The target is sporulation protein YabP from Alicyclobacillaceae, possibly one domain of it.

Target sequence: MSDASVHHVQLENRQRAEITGVTSVESFDITEFTLTTSAGVLQVHGADLHMKHLDLESGHVIIEGLVTGMQYLPESKKKRGLTTRLKW

Starting nanobody (VHH) binder, numbered sequentially: QVQLVESVGGLVQPGDSLRLSCAASGPTSSIKTIAWFRQVPGKEREFVSHIYVFGLTQYADSVEGRFTISRDSAKRTVYLQMNTLAPEDTAAYYCAADTGRGLRGHKPEYFDSWGQGTLVTVSS

All structures and binding effects described here are inferred by computation, not observed in experiments.

The first candidate, with binder substitutions Phe54→Tyr, Arg104→Ile and Tyr110→Lys, is predicted to be a worse binder than the starting design. Phe54 in CDR2 originally rests against target Phe28, Met51 and Leu54, whereas in CDR3 Arg104 only grazes target Leu56 and Tyr110 has no steady contact. The added hydroxyl may suit that nonpolar patch poorly, but the candidate has no reliable pose to show this.

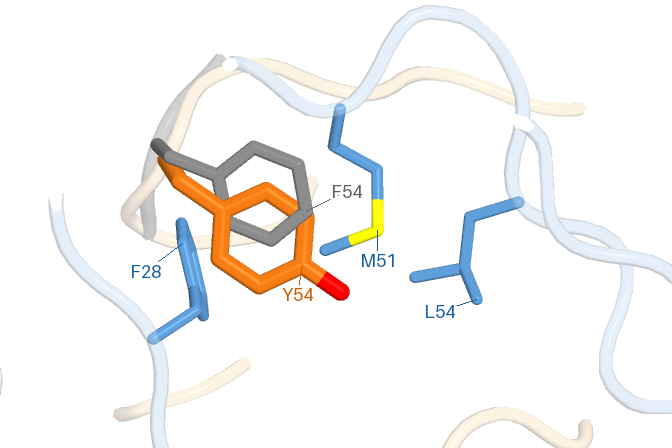
Phe54→Tyr is overlaid on the earlier pose near target Phe28, Met51 and Leu54, with the old side chain gray, the new one orange and target residues blue. In every panel, a dashed line is a polar contact in that particular model; some don't hold up in repeat predictions, and the text doesn't count them.

The binder with Val53→Ile and Gly102→Arg is expected to bind more tightly than the starting design. In CDR2, Val53 touches target Leu86, and the larger isoleucine reaches Trp88 as well. In CDR3, Gly102 only brushes the target, whereas arginine forms a salt bridge with target Glu26. Hydrogen bonds also appear from binder Ile31, Arg71 and Arg101 to target Trp88, Lys87 and Leu82, respectively. Added nonpolar contact and charge pairing could both contribute, and this candidate becomes the current lead.

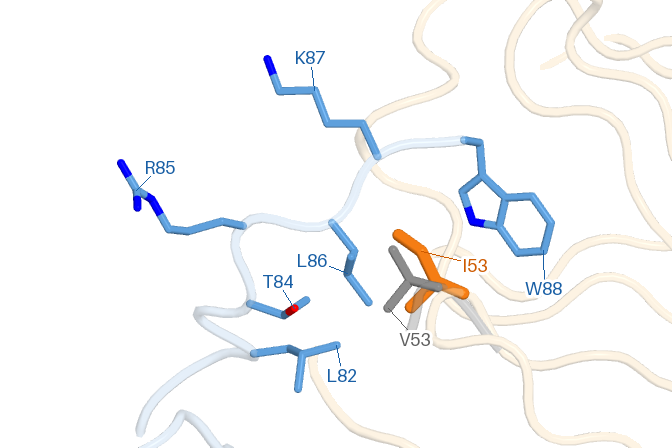
Val53→Ile is shown with target Thr84, Leu86, Lys87 and Trp88.

With Phe54→Tyr and Leu103→Glu, predicted binding falls sharply. In the current lead, Leu103 of CDR3 lies against target Val25 and Phe28, and its backbone hydrogen-bonds to that of Val25. Glutamate would bring a charge to this nonpolar surface, next to the new hydroxyl at binder position 54, although no dependable pose confirms the conflict.

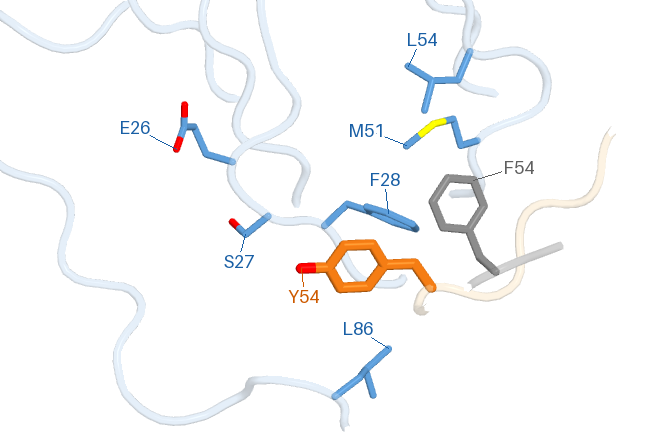
Phe54→Tyr is shown with target Phe28, Met51 and Leu54.

The modelling suggests that Phe54→Tyr with Leu103→Phe greatly weakens binding. Both original residues touch target Phe28, and the candidate's placement is uncertain. Position 103 stays hydrophobic here, so the difficulty may be the shape of the ring, the accompanying tyrosine, or both.

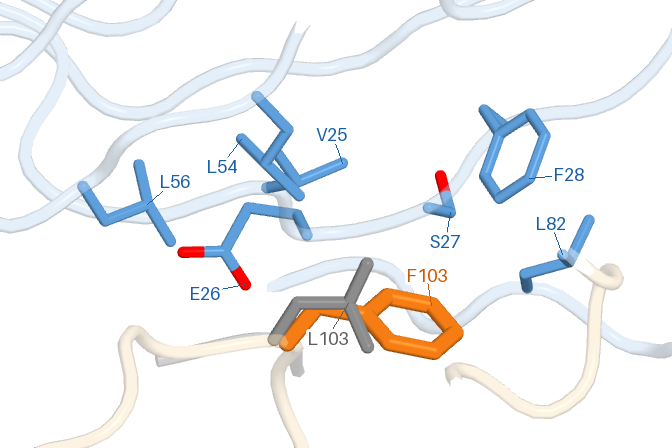
Leu103→Phe is shown with target Val25, Phe28 and Leu54.

Predicted affinity following Ile31→Gly and Gly105→Asp is much lower. Ile31 in CDR1 meets target Trp88 through both packing and a backbone hydrogen bond, while Gly105 in CDR3 skims target Leu56 and Glu57. No reliable pose results. Glycine removes a side chain from beside the tryptophan, and aspartate may be repelled by the glutamate.

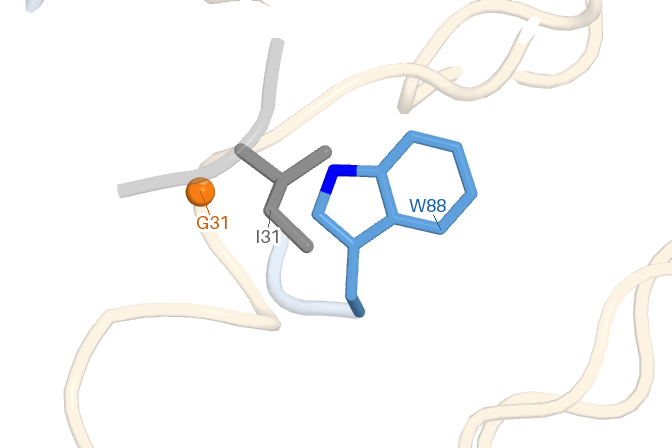
Ile31→Gly is overlaid on the earlier pose beside target Trp88.

The candidate carrying Ile51→Trp and Phe54→Leu is predicted to be a far worse binder. Ile51 in CDR2 already touches target Trp88, so a bulky indole may crowd that site. Leucine keeps position 54 nonpolar but changes the shape presented to target Phe28, Met51 and Leu54. Without a settled pose, neither effect can be established.

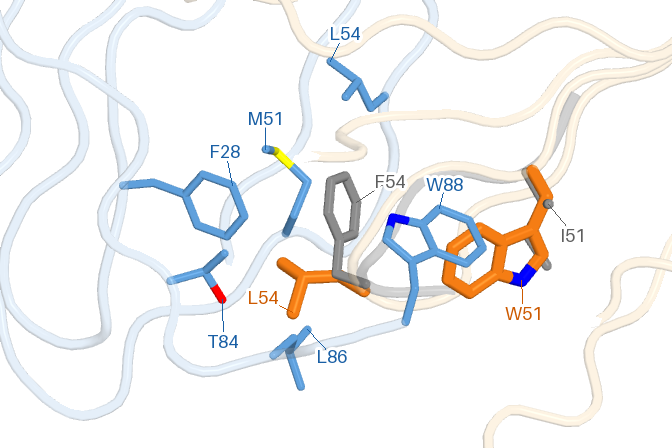
Phe54→Leu and Ile51→Trp are overlaid on the earlier pose near target Phe28, Met51, Leu54 and Trp88.

The binder with Phe54→Trp, Leu56→Phe and Arg104→Val is expected to bind much less tightly than the current lead. Binder Leu56 in CDR2 lies along target Met51, Lys52, His53 and Leu54, adjoining the patch under binder Phe54. Enlarging both side chains may overfill this area, while valine removes a charge from a marginal contact. The new contacts remain unresolved.

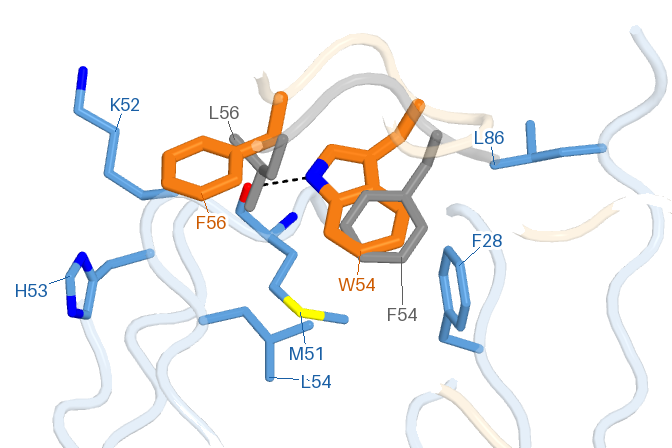
Phe54→Trp and Leu56→Phe are shown with target Phe28, Met51, Lys52, His53 and Leu54.

With Arg104→Phe and Gly105→His, computed binding drops steeply. The original residues only skirt the target loop at Leu56 and Glu57, and the candidate cannot be placed with confidence. Such light contacts do not explain the loss, though two new rings might alter the conformation of CDR3.

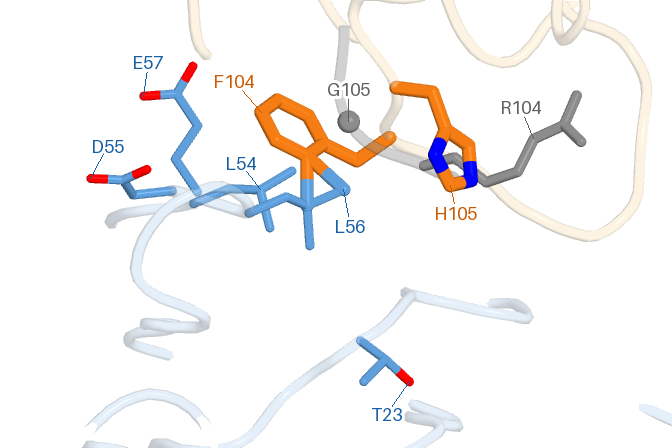
Arg104→Phe and Gly105→His are shown with target Asp55, Leu56 and Glu57.

The calculations indicate that Phe54→Ile, Arg101→Thr and Gly105→Val together weaken binding severely. In the current lead, Phe54 covers the nonpolar patch, Arg101 of CDR3 shares a backbone hydrogen bond with target Leu82, and Gly105 makes little contact. All three replacements branch close to the backbone and could restrict the loops, but there is no reliable pose to check this against.

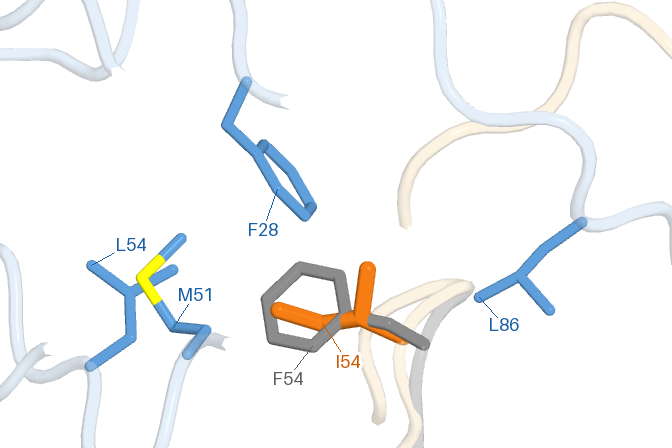
Phe54→Ile is overlaid on the earlier pose near target Phe28, Met51 and Leu54.

Modelled affinity following Tyr52→Leu and Leu103→Arg is far lower, and the pose is indeterminate. The first substitution removes a CDR2 ring that lies against target Leu54. The second brings a positive charge to target Val25 and Phe28, a surface that plausibly accommodates it no better than a negative one.

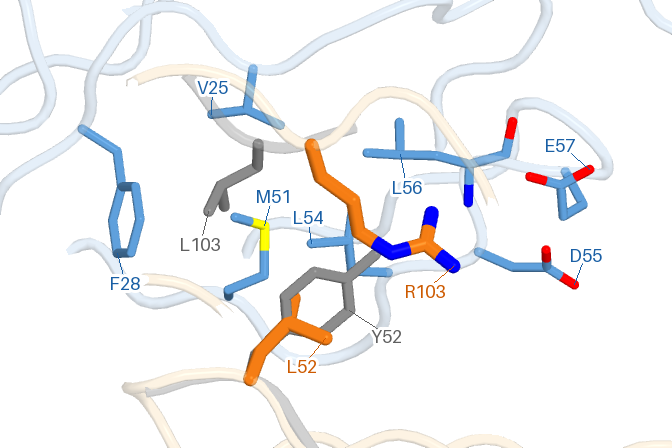
Leu103→Arg and Tyr52→Leu are overlaid on the earlier pose near target Val25, Phe28 and Leu54.

The candidate with Ile31→Phe and Ile53→Leu is predicted to be a worse binder. Both isoleucines contact target Trp88, and Ile53 also meets target Leu86. The replacements are hydrophobic too, yet give no dependable pose, suggesting that shape matters around this tryptophan.

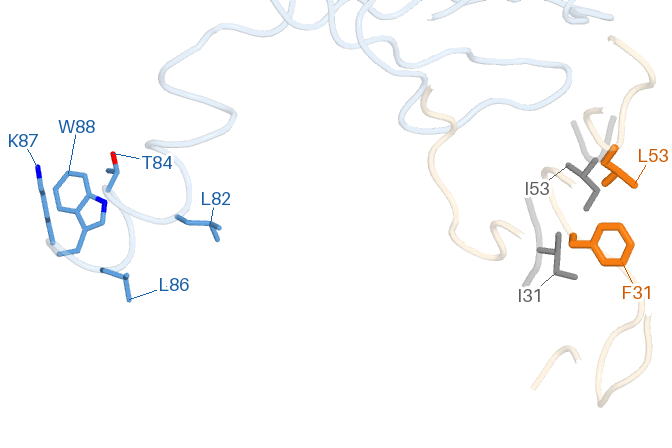
Ile53→Leu and Ile31→Phe are shown with target Leu86, Lys87 and Trp88.

The binder with Thr33→Ser, Phe54→Asn and His106→Arg is expected to bind far more tightly than the current lead. Position 33 in CDR1 only grazes target Trp88 before and after. Asn54 keeps contact with target Phe28 but gives up Met51 and Leu54. In CDR3, Arg106 still lies against target Glu57, exchanging the histidine's backbone hydrogen bond for a salt bridge.

Elsewhere, binder Lys32 shifts from target Leu82 to Thr83, and binder Gln58 and Arg101 gain hydrogen bonds to target Leu54 and Thr83, respectively. Target Trp88 loses its hydrogen bond with binder Ile31 and most of its contact with binder Ile51. The salt bridge is a plausible contributor, though no substitution is tested alone, and position 54 evidently does not require a large hydrophobic residue. This candidate becomes the current lead.

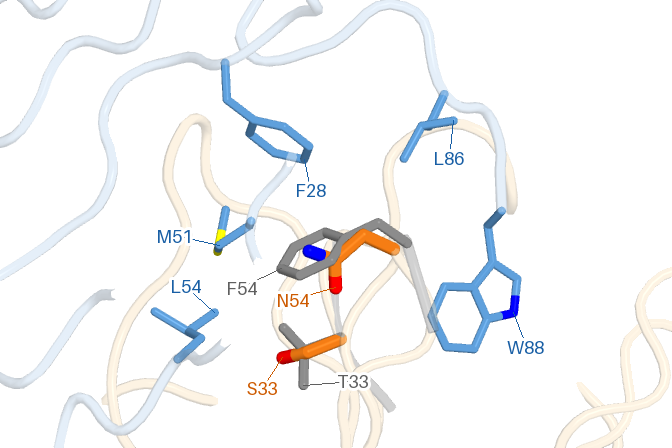
Phe54→Asn and Thr33→Ser are shown with target Phe28, Met51, Leu54 and Trp88.

With Ile51→Pro, Tyr52→Phe and Leu103→Phe, predicted binding declines sharply and no reliable pose emerges. Ile51 now hardly touches target Trp88, but proline could distort the backbone leading into CDR2. Tyr52, which rests on target Leu54, loses its hydroxyl, and a ring again replaces the leucine against target Val25 and Phe28.

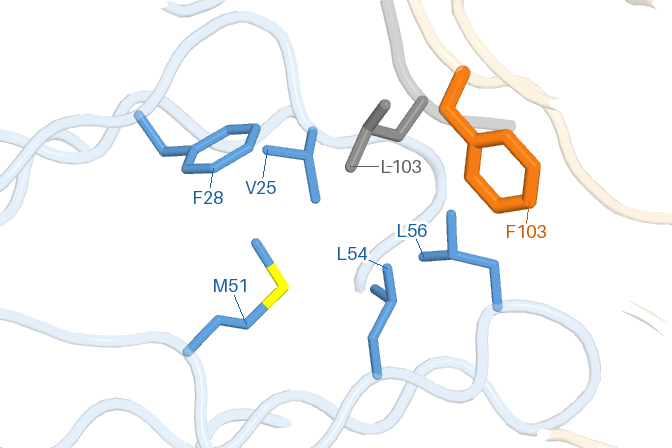
Leu103→Phe is overlaid on the earlier pose near target Val25 and Phe28.

The modelling suggests that Tyr52→Leu, Arg101→Tyr and Leu103→Phe greatly weaken binding. These disturb the packing on target Leu54, Val25 and Phe28, and replace an arginine that hydrogen-bonds to target Gly81 and Thr83. The new arrangement is uncertain. Every candidate lacking Leu103 fares poorly in the predictions, which points to a good fit for leucine, although each carries other substitutions.

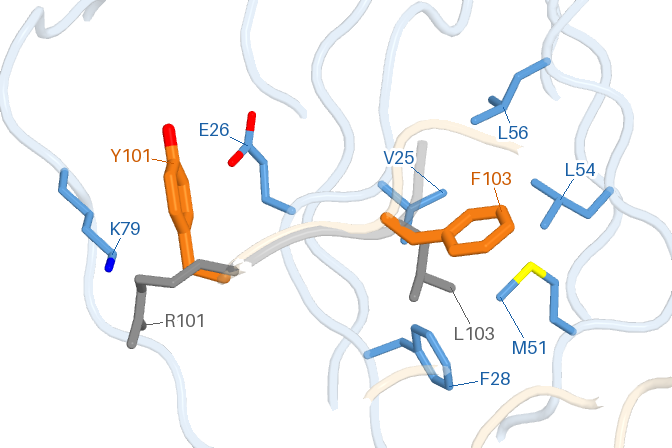
Leu103→Phe and Arg101→Tyr are shown with target Val25, Phe28 and Lys79.

Computed affinity following Ile31→Arg and Gly105→Arg is much lower. Position 31 trades its compact nonpolar contact with target Trp88 for a long, charged side chain, while position 105, previously just touching target Leu56, gains bulk and charge. With no settled pose, the two effects cannot be separated.

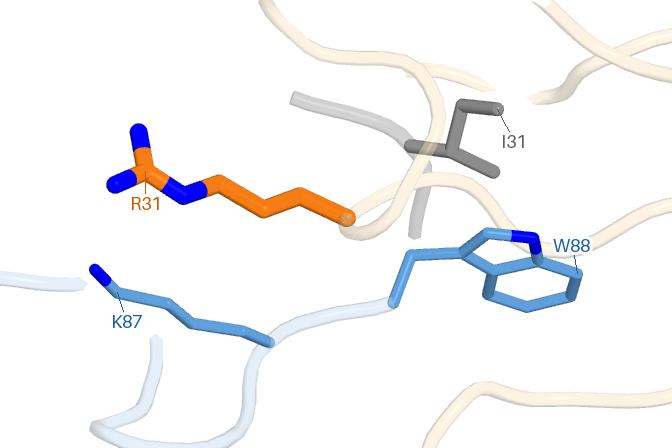
Ile31→Arg is overlaid on the earlier pose near target Lys87 and Trp88.

The candidate with Arg102→Gly and Gly105→Lys is predicted to be a better binder. Arg102 in the current lead rests against target Ser24 and Glu26, without its earlier salt bridge; the restored glycine instead makes a backbone hydrogen bond to target Thr83. Lys105 extends over target Leu56 and Glu57, and binder Arg106 gains a backbone hydrogen bond to that glutamate. Binder Gln58 loses its hydrogen bond to target Leu54 and its packing on Asp55, and binder Arg101 loses its bond to Thr83. Lysine's flexible, positively charged chain may suit this acidic loop, but charge is no guarantee, given the preceding candidate with arginine here. Both substitutions are kept.

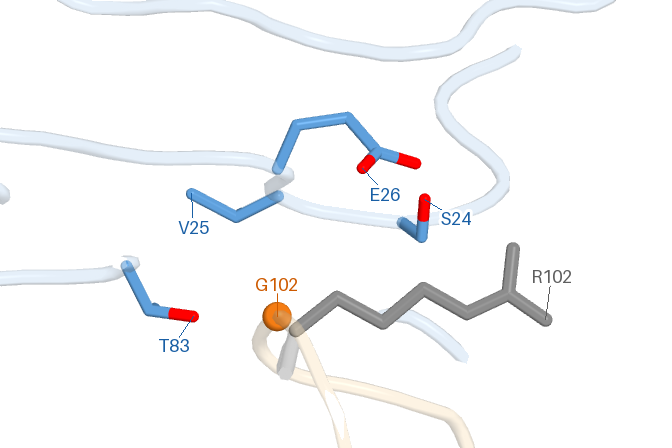
Arg102→Gly is shown with target Ser24, Val25, Glu26 and Thr83.

This last candidate is the best overall, with a confidently modelled interface and far stronger predicted binding than the starting design. It retains Thr33→Ser, Val53→Ile, Phe54→Asn, Gly105→Lys and His106→Arg.

Final sequence: QVQLVESVGGLVQPGDSLRLSCAASGPTSSIKSIAWFRQVPGKEREFVSHIYINGLTQYADSVEGRFTISRDSAKRTVYLQMNTLAPEDTAAYYCAADTGRGLRKRKPEYFDSWGQGTLVTVSS

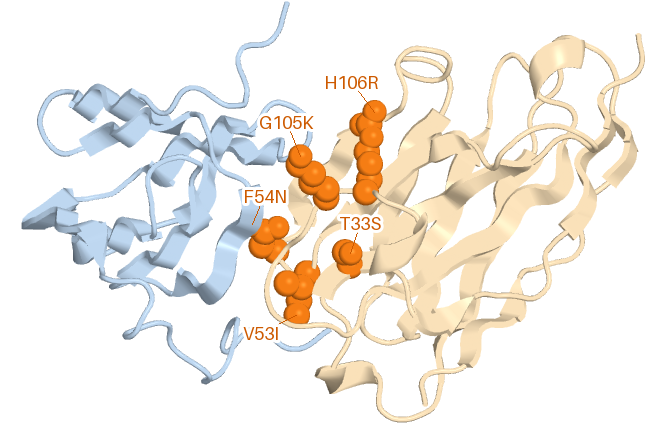
The final complex is shown with the target pale blue, the binder pale orange and side chains that differ from the start as orange spheres.

For this target, the predictions favor nonpolar side chains of fitting shape around its Trp88: binder Ile31, Ile34 and Ile53, supported by framework Arg71 and Val78. On the target's Val25, Phe28, Met51 and Leu54 surface, they favor binder Tyr52, Leu56 and Leu103, the last also pairing with the Val25 backbone, alongside a small polar Asn54. The target's acidic residues appear to suit polar and basic partners, with binder Gln58 hydrogen-bonding to Asp55 and binder Lys105 and Arg106 against Glu57. Binder Lys32, Arg101 and Gly102 engage the target loop from Arg80 to Thr83.

The predictions disfavor charged or aromatic residues at binder position 103, other large or hydrophobic replacements at 54, and the tested replacements of Ile31, Ile51, Tyr52, Leu56, Arg101 and Arg104. At 105, only lysine appears in a candidate with improved predicted binding. Because substitutions are always tested together, these preferences are firmer for the combinations than for any single residue.